Target, bacterial holo-[acyl-carrier-protein] synthase: MVTGIGVDIIEVARIKDGWEKYQDRFLDRLFTSEEVDYCLQRSSPEVHLAARFAAKEAVVKAFGTGLRGMKWTEIEVVNDQSGRPEIKLHNQAELLAKELEIREVLISLSHTKQQAIAYATALA

Starting design, a 75-residue minibinder: EEEEEEEEAEALSEALDYGFTDEELVRRVLEKNGLEYEESEDGELSFSSDIFIRLFMALLKEEEEAEEALARRRR

Here is the predicted structure of the unmutated complex.
Amino acid sequence: MVTGIGVDIIEVARIKDGWEKYQDRFLDRLFTSEEVDYCLQRSSPEVHLAARFAAKEAVVKAFGTGLRGMKWTEIEVVNDQSGRPEIKLHNQAELLAKELEIREVLISLSHTKQQAIAYATALA
Amino acid sequence: EEEEEEEEAEALSEALDYGFTDEELVRRVLEKNGLEYEESEDGELSFSSDIFIRLFMALLKEEEEAEEALARRRR
């Protein structure tokens, strides 16, 4: 049963600017080290970072609660063997999902060189 | 004065970690940097994800300045 949906779009340049100016202070607050490592292995890391941030925002919108004690790094985008993105929830994000009776979060990502968009569905 | 700087640094760190729940702090930084936002009748602030990142960067700048000021006093 779908309990929520969220969508988010962001300019890749905005993420690139934050990364260039603040380096690890920017990245470490928004992304796990695993997410950063994955993105840095891509030919356009800024595009993949932007898509991951859009995904986290879309998930928060699908929850409908705002962060509410979660950290951005507790909503982690992981990729399976075929490169398909999935959501892994940690710590307070995992606890909130259980409280909301959310058993699964599905996402889909798309991008151009200039913009990244993400869609999230919360399933009971 | 050191206590005041430590409290400011902690408030900035919390805003960066847990989203922008301190509406007075967030509104101040949005306006200081000329960032566009809307405010509901309930006082909730809303803005695009691009504005979110610009606000986030402004908060990082303020956090860095507060940490540097604190470190200077402890040297």

The site was a largely helical surface where the target's hydrophobic I10, I15, Y22, F26, L30, F53 and W72 lay near its charged D8, E11, R14, R25 and R29. The binder's third helix supplied most of the interface, while the end of its first helix reached target R29 and the following loop met target residues L67 to K71. All structures were models, and all effects on binding were predicted from them rather than measured.

## Design 1

D17Q/G19F/M57K was flagged as probably binding far more loosely than the starting design. The variant could not be placed reliably. Binder D17 had formed a salt bridge with target R29, G19 had grazed target L67, and M57 had rested against target G18, Y22 and F26. Lost charge pairing, added loop bulk or a lysine among aromatic rings could each have contributed.

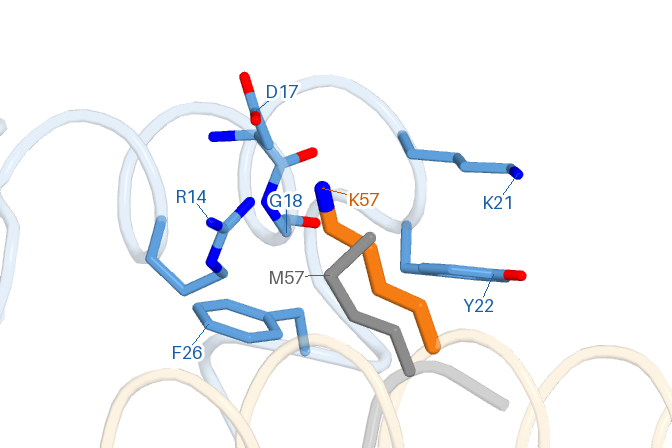
M57K overlaid on the earlier pose near target G18, Y22 and F26, with the old side chain gray, the new one orange and target residues blue. Only one of the repeated predictions is pictured each time, with dashes for its possible hydrogen bonds; the discussion ignores those that don't recur across predictions.

## Design 2

Carrying Y18F/D50A/I53Q, the binder was predicted to bind much more weakly than the current lead. No dependable pose emerged. Binder I53 had nestled among target I10, R14, I15, F26 and F53, a mostly hydrophobic setting that probably suited glutamine poorly. The swaps at 18 and 50 also removed polar groups, so the cause was not isolated.

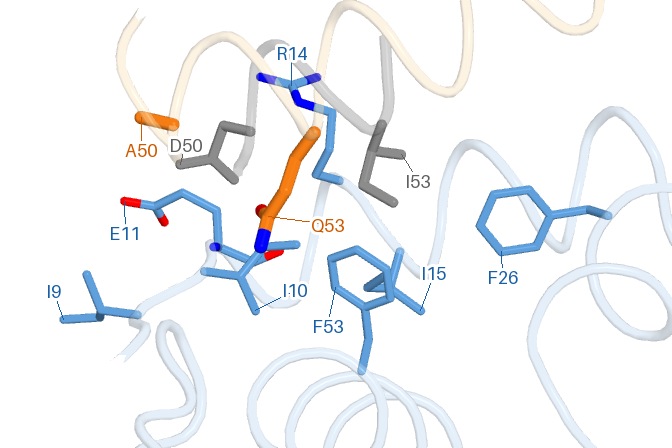
I53Q/D50A overlaid on the earlier pose near target I10, E11, I15 and F53.

## Design 3

Our calculations indicated that D50N/M57K strongly disfavored complex formation relative to the current lead. The binding geometry was uncertain. M57K, shared with design 1, was the likelier cause, since placing a charged amine against target Y22 and F26 would cost it favorable interactions with water.

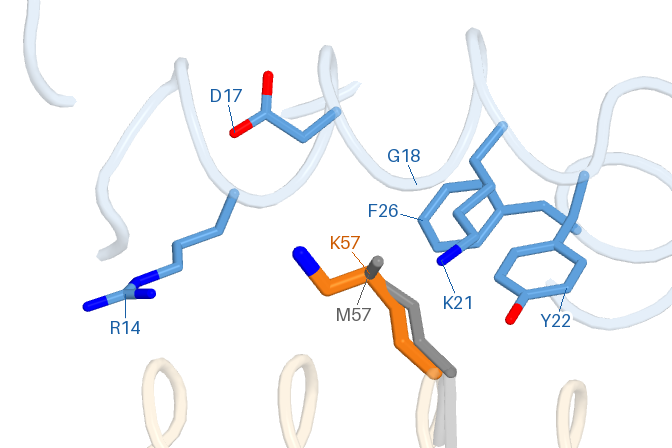
M57K with target G18, Y22 and F26.

## Design 4

G19W/S49N/D50Y was predicted to bind far more loosely than the current lead. Binder S49 had hydrogen-bonded to target D8, and binder D50 to the backbone of target E11. All three swaps added bulk, so crowding was plausible, but no trustworthy pose was available to show it.

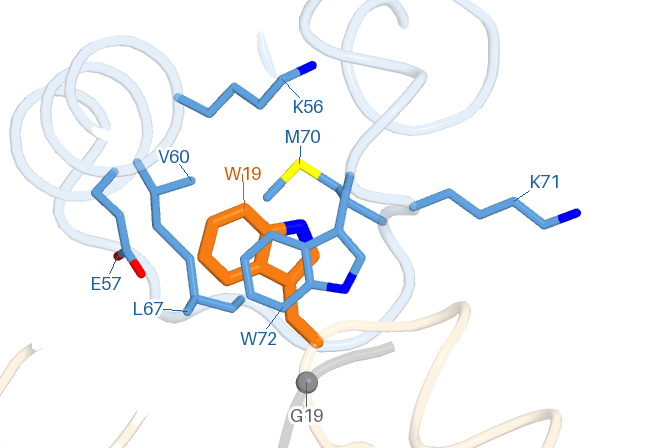
G19W with target V60, L67, M70 and W72.

## Design 5

With Y18F/E63K/E67R, the design was expected to be a weaker binder than the current lead. Binder E63 had paired with target R25 and R29, and binder E67 with R25. Now K63 faced the like charge of target R29, R67 made no lasting contact, and F18 no longer reached target M70. New salt bridges from binder D50 and E64 to target R14 and R25, respectively, apparently did not compensate.

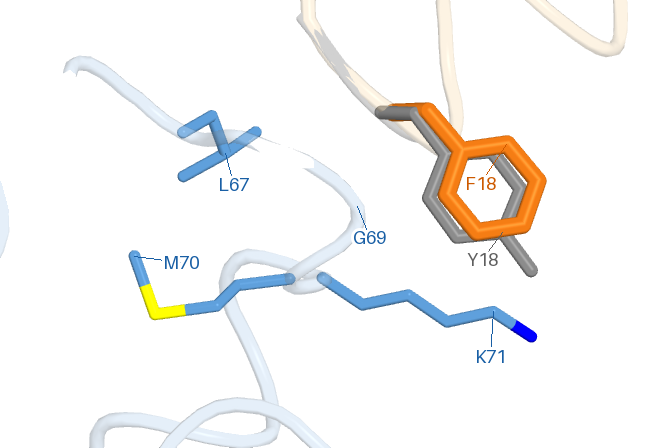
Y18F with target G69, M70 and K71.

## Design 6

The calculations indicated that D50N/R54E was roughly neutral toward complex formation, and the current lead was retained. Binder N50 kept the hydrogen bond to the target E11 backbone while removing a like-charge pairing. Binder E54 replaced repulsion from target R14 with a salt bridge. These contacts did not explain the lack of improvement.

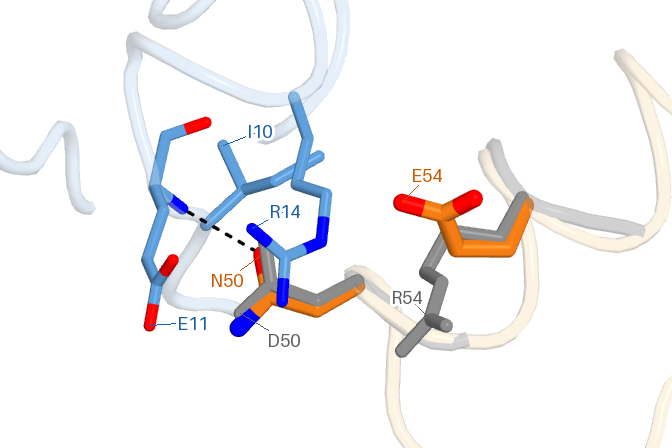
D50N/R54E with target I10, E11 and R14.

## Design 7

Modelling flagged D17P/S49G/D50G as probably looser than the current lead. Binder P17 lost the salt bridge to target R29. The glycines gave up hydrogen bonds to target D8 and E11, although the G49 backbone found target E57. Contacts made by binder Y18, F56 and M57 also thinned, perhaps because proline and glycine tend to destabilize helices.

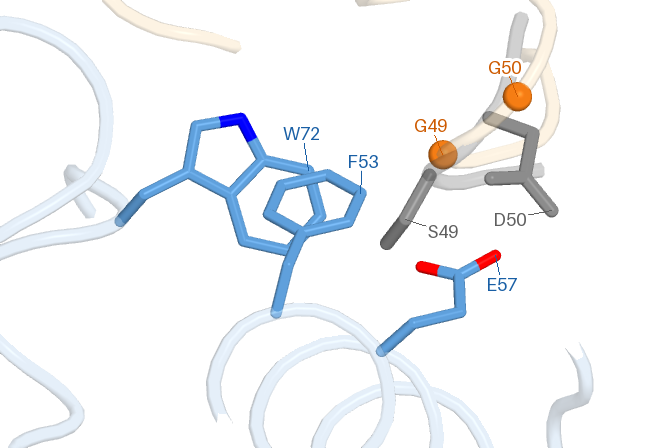
S49G/D50G near target F53, E57 and W72, with the old binder overlaid on the new pose.

## Design 8

Carrying G19V/D50N/M57I, the design was predicted to be a stronger binder than the current lead, and replaced it. Binder V19 reached target W72, where glycine had only brushed target L67, and binder F20 gained contact with target R68. N50 behaved as in design 6. Binder I57 lost a backbone hydrogen bond to target Y22 but still covered target G18, Y22 and F26, preserving the hydrophobic character that lysine would have disrupted. No single swap could be credited.

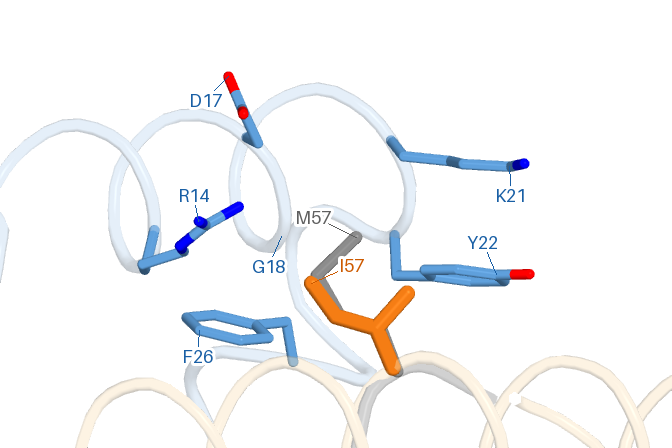
M57I with target G18, Y22 and F26.

## Design 9

Our calculations indicated that F52D/R54Y strongly disfavored association compared with the current lead. The complex could not be modelled with confidence. Binder F52 had lain against target F53 and W72, and a small, charged aspartate was probably a poor partner for those rings. Any effect of binder Y54 on the contact with target R14 remained unresolved.

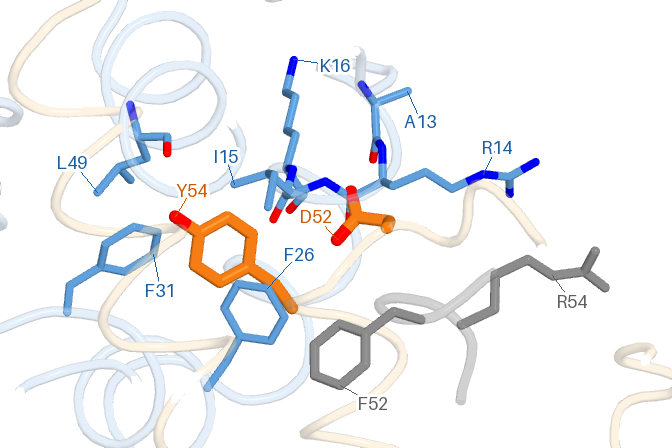
F52D/R54Y overlaid on the earlier pose, with target R14, I15 and F26.

## Design 10

F20N/R54E was predicted to bind more tightly than the current lead, and both swaps were carried forward. Binder N20 exchanged phenylalanine's contacts with target L67 and R68 for a hydrogen bond to the L67 backbone. Binder E54 again paired with target R14, and binder D17 gained a main-chain hydrogen bond with target W72. R54E had brought no net gain alongside D50N in design 6, suggesting a role for N20 or the altered background.

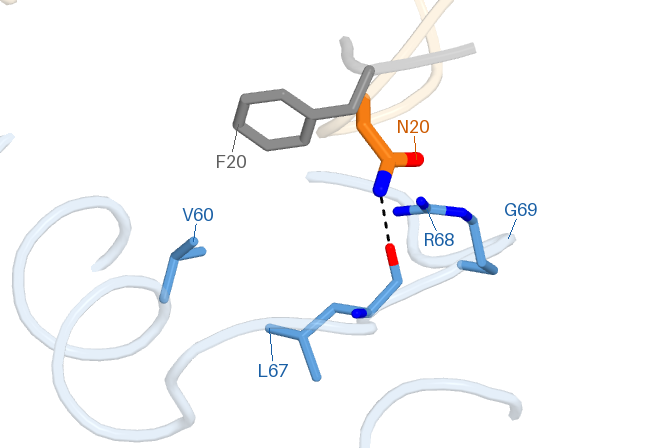
F20N with target L67, R68 and G69.

## Design 11

With L16S/E63S, binding was expected to be much weaker than for the current lead. No reliable arrangement was found. Both original binder residues had engaged target R29, L16 through packing and E63 through a salt bridge, with E63 also pairing with target R25. Short, uncharged serines could probably fill neither role.

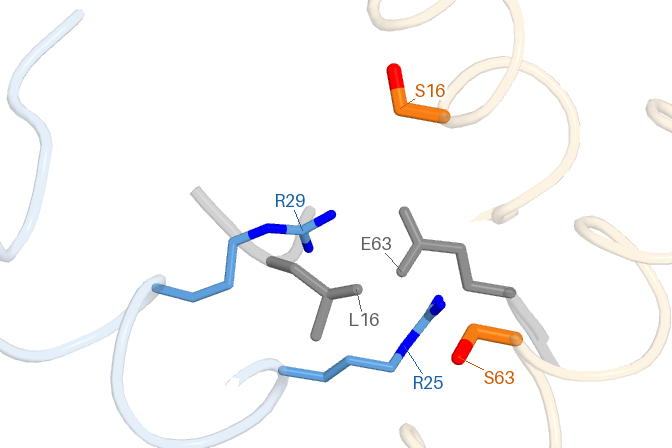
L16S/E63S overlaid on the earlier pose near target R25 and R29.

## Design 12

By our calculations, E24D/F56L strongly disfavored complex formation relative to the current lead. Binder position 24 made no persistent target contact in either form, and L56 still touched target F26, R29 and L30. Binder D17 lost its main-chain bond to target W72, while binder V19 gained contact with target K71. Leucine may have filled the space less well than a ring, but the contacts hardly explained so large a decline.

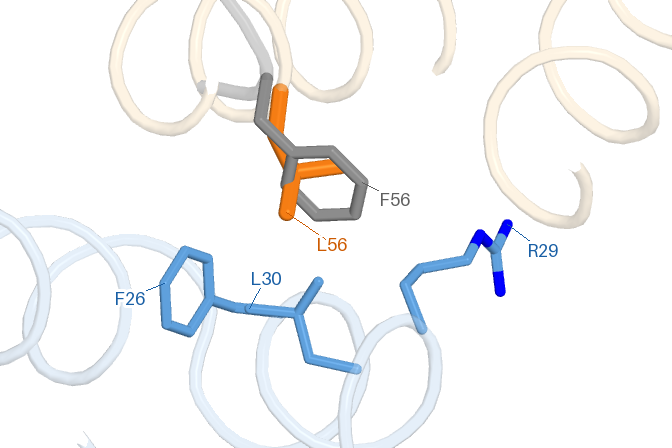
F56L with target F26, R29 and L30.

## Design 13

Modelling flagged S13N/Y18M/F56M as probably far looser than the current lead. Binder M56 retained phenylalanine's partners, and N13 lost only a glancing contact with target R29. However, binder M18 let go of target G69 and K71, and the main-chain bonds from binder D17 and V19 to target W72 and M70 disappeared. An aromatic ring at 18 may have steadied this loop, although F56 had again been replaced.

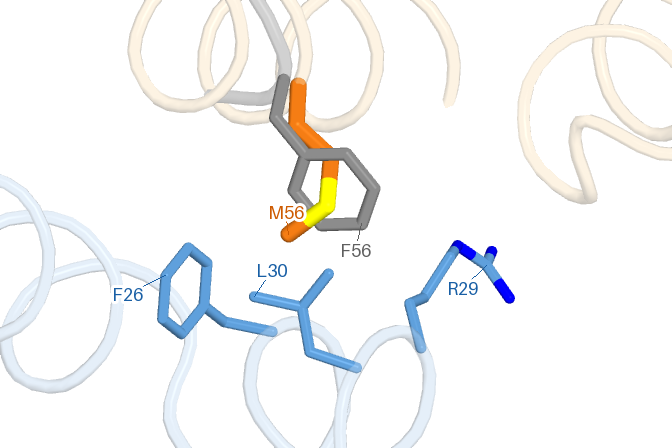
F56M with target F26, R29 and L30.

## Design 14

Carrying S49R/F52L, the design was predicted to be a far weaker binder than the current lead. Its placement remained uncertain. Arginine may have been too large for serine's position beside target D8 and I10, and leucine offered less surface than phenylalanine to target F53 and W72.

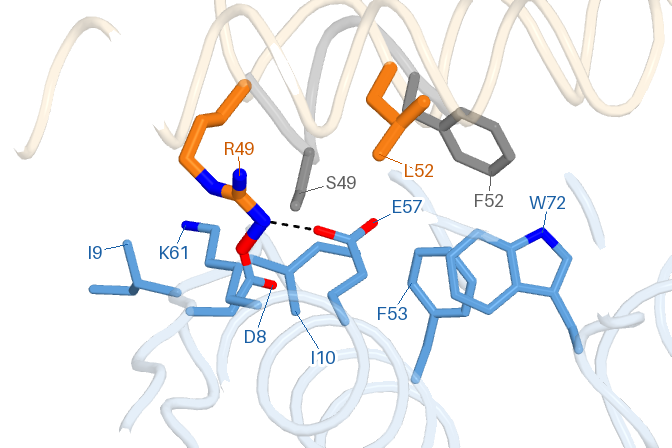
S49R/F52L with target D8, I10, F53 and W72.

## Design 15

The calculations indicated that L16K/L60D greatly disfavored binding compared with the current lead. No convincing pose was obtained. In the earlier geometry, binder K16 would have brought positive charge toward target R29, and D60 would have put a carboxylate where leucine had covered target Y22, R25 and F26. Either could have been costly.

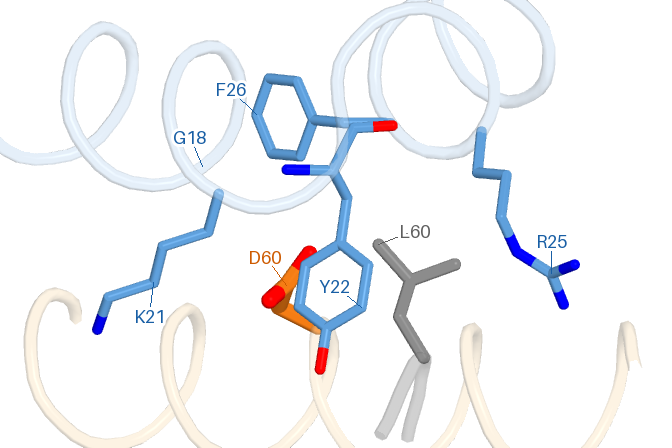
L60D overlaid on the earlier pose near target Y22, R25 and F26.

## Design 16

I57T/E63R was predicted to bind far more loosely than the current lead. Its contacts could not be assigned reliably. Threonine probably offered less hydrophobic surface to target G18 and Y22, while arginine reversed the charge facing target R25 and R29, as lysine had in design 5.

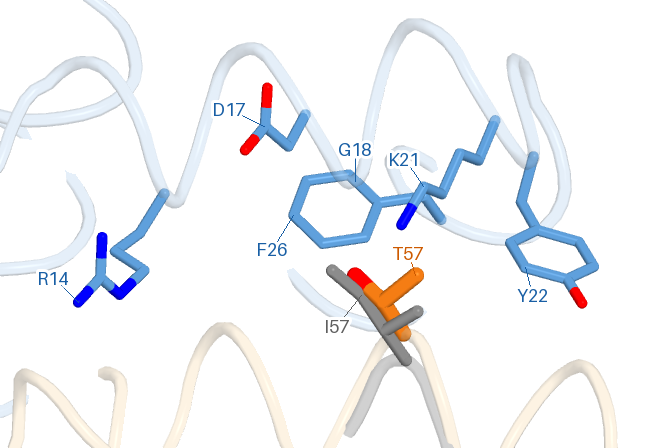
I57T overlaid on the earlier pose near target G18, Y22 and F26.

## Final design and site preferences

The best design overall was design 10: EEEEEEEEAEALSEALDYVNTDEELVRRVLEKNGLEYEESEDGELSFSSNIFIELFIALLKEEEEAEEALARRRR

It carried G19V/F20N/D50N/R54E/M57I, had a confidently modelled interface, and was predicted to bind far better than the starting design.

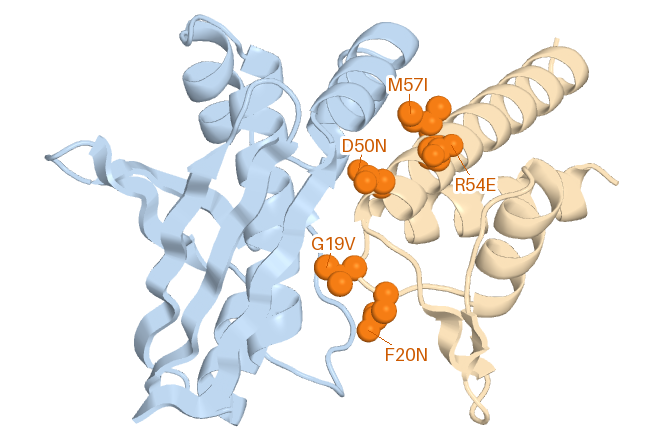
The final complex, with the target pale blue, the binder pale orange and side chains differing from the start shown as orange spheres.

The predictions favored a hydrophobic face on the binder's third helix: aromatic F52 and F56 with aliphatic I53, I57 and L60, covering the target patch around Y22, F26 and F53. Around it they favored acidic binder residues, with D17, E63 and E67 meeting the target's R25 and R29, and E54 pairing with target R14, although its own benefit was unclear. Small, polar S49 and neutral N50 suited the target strand from D8 to E11. Elsewhere, binder L16 lay against target R29, while aromatic Y18, compact V19 and polar N20 engaged target residues L67 to W72.

Because swaps were always combined, these individual preferences remained inferences. The predictions argued against polar or charged residues on the binder's hydrophobic face or at 16, loss of the rings at 18, 52 and 56, positive charge at 63 and 67, bulky residues at 19 and 49, and glycine or proline at helical contact positions.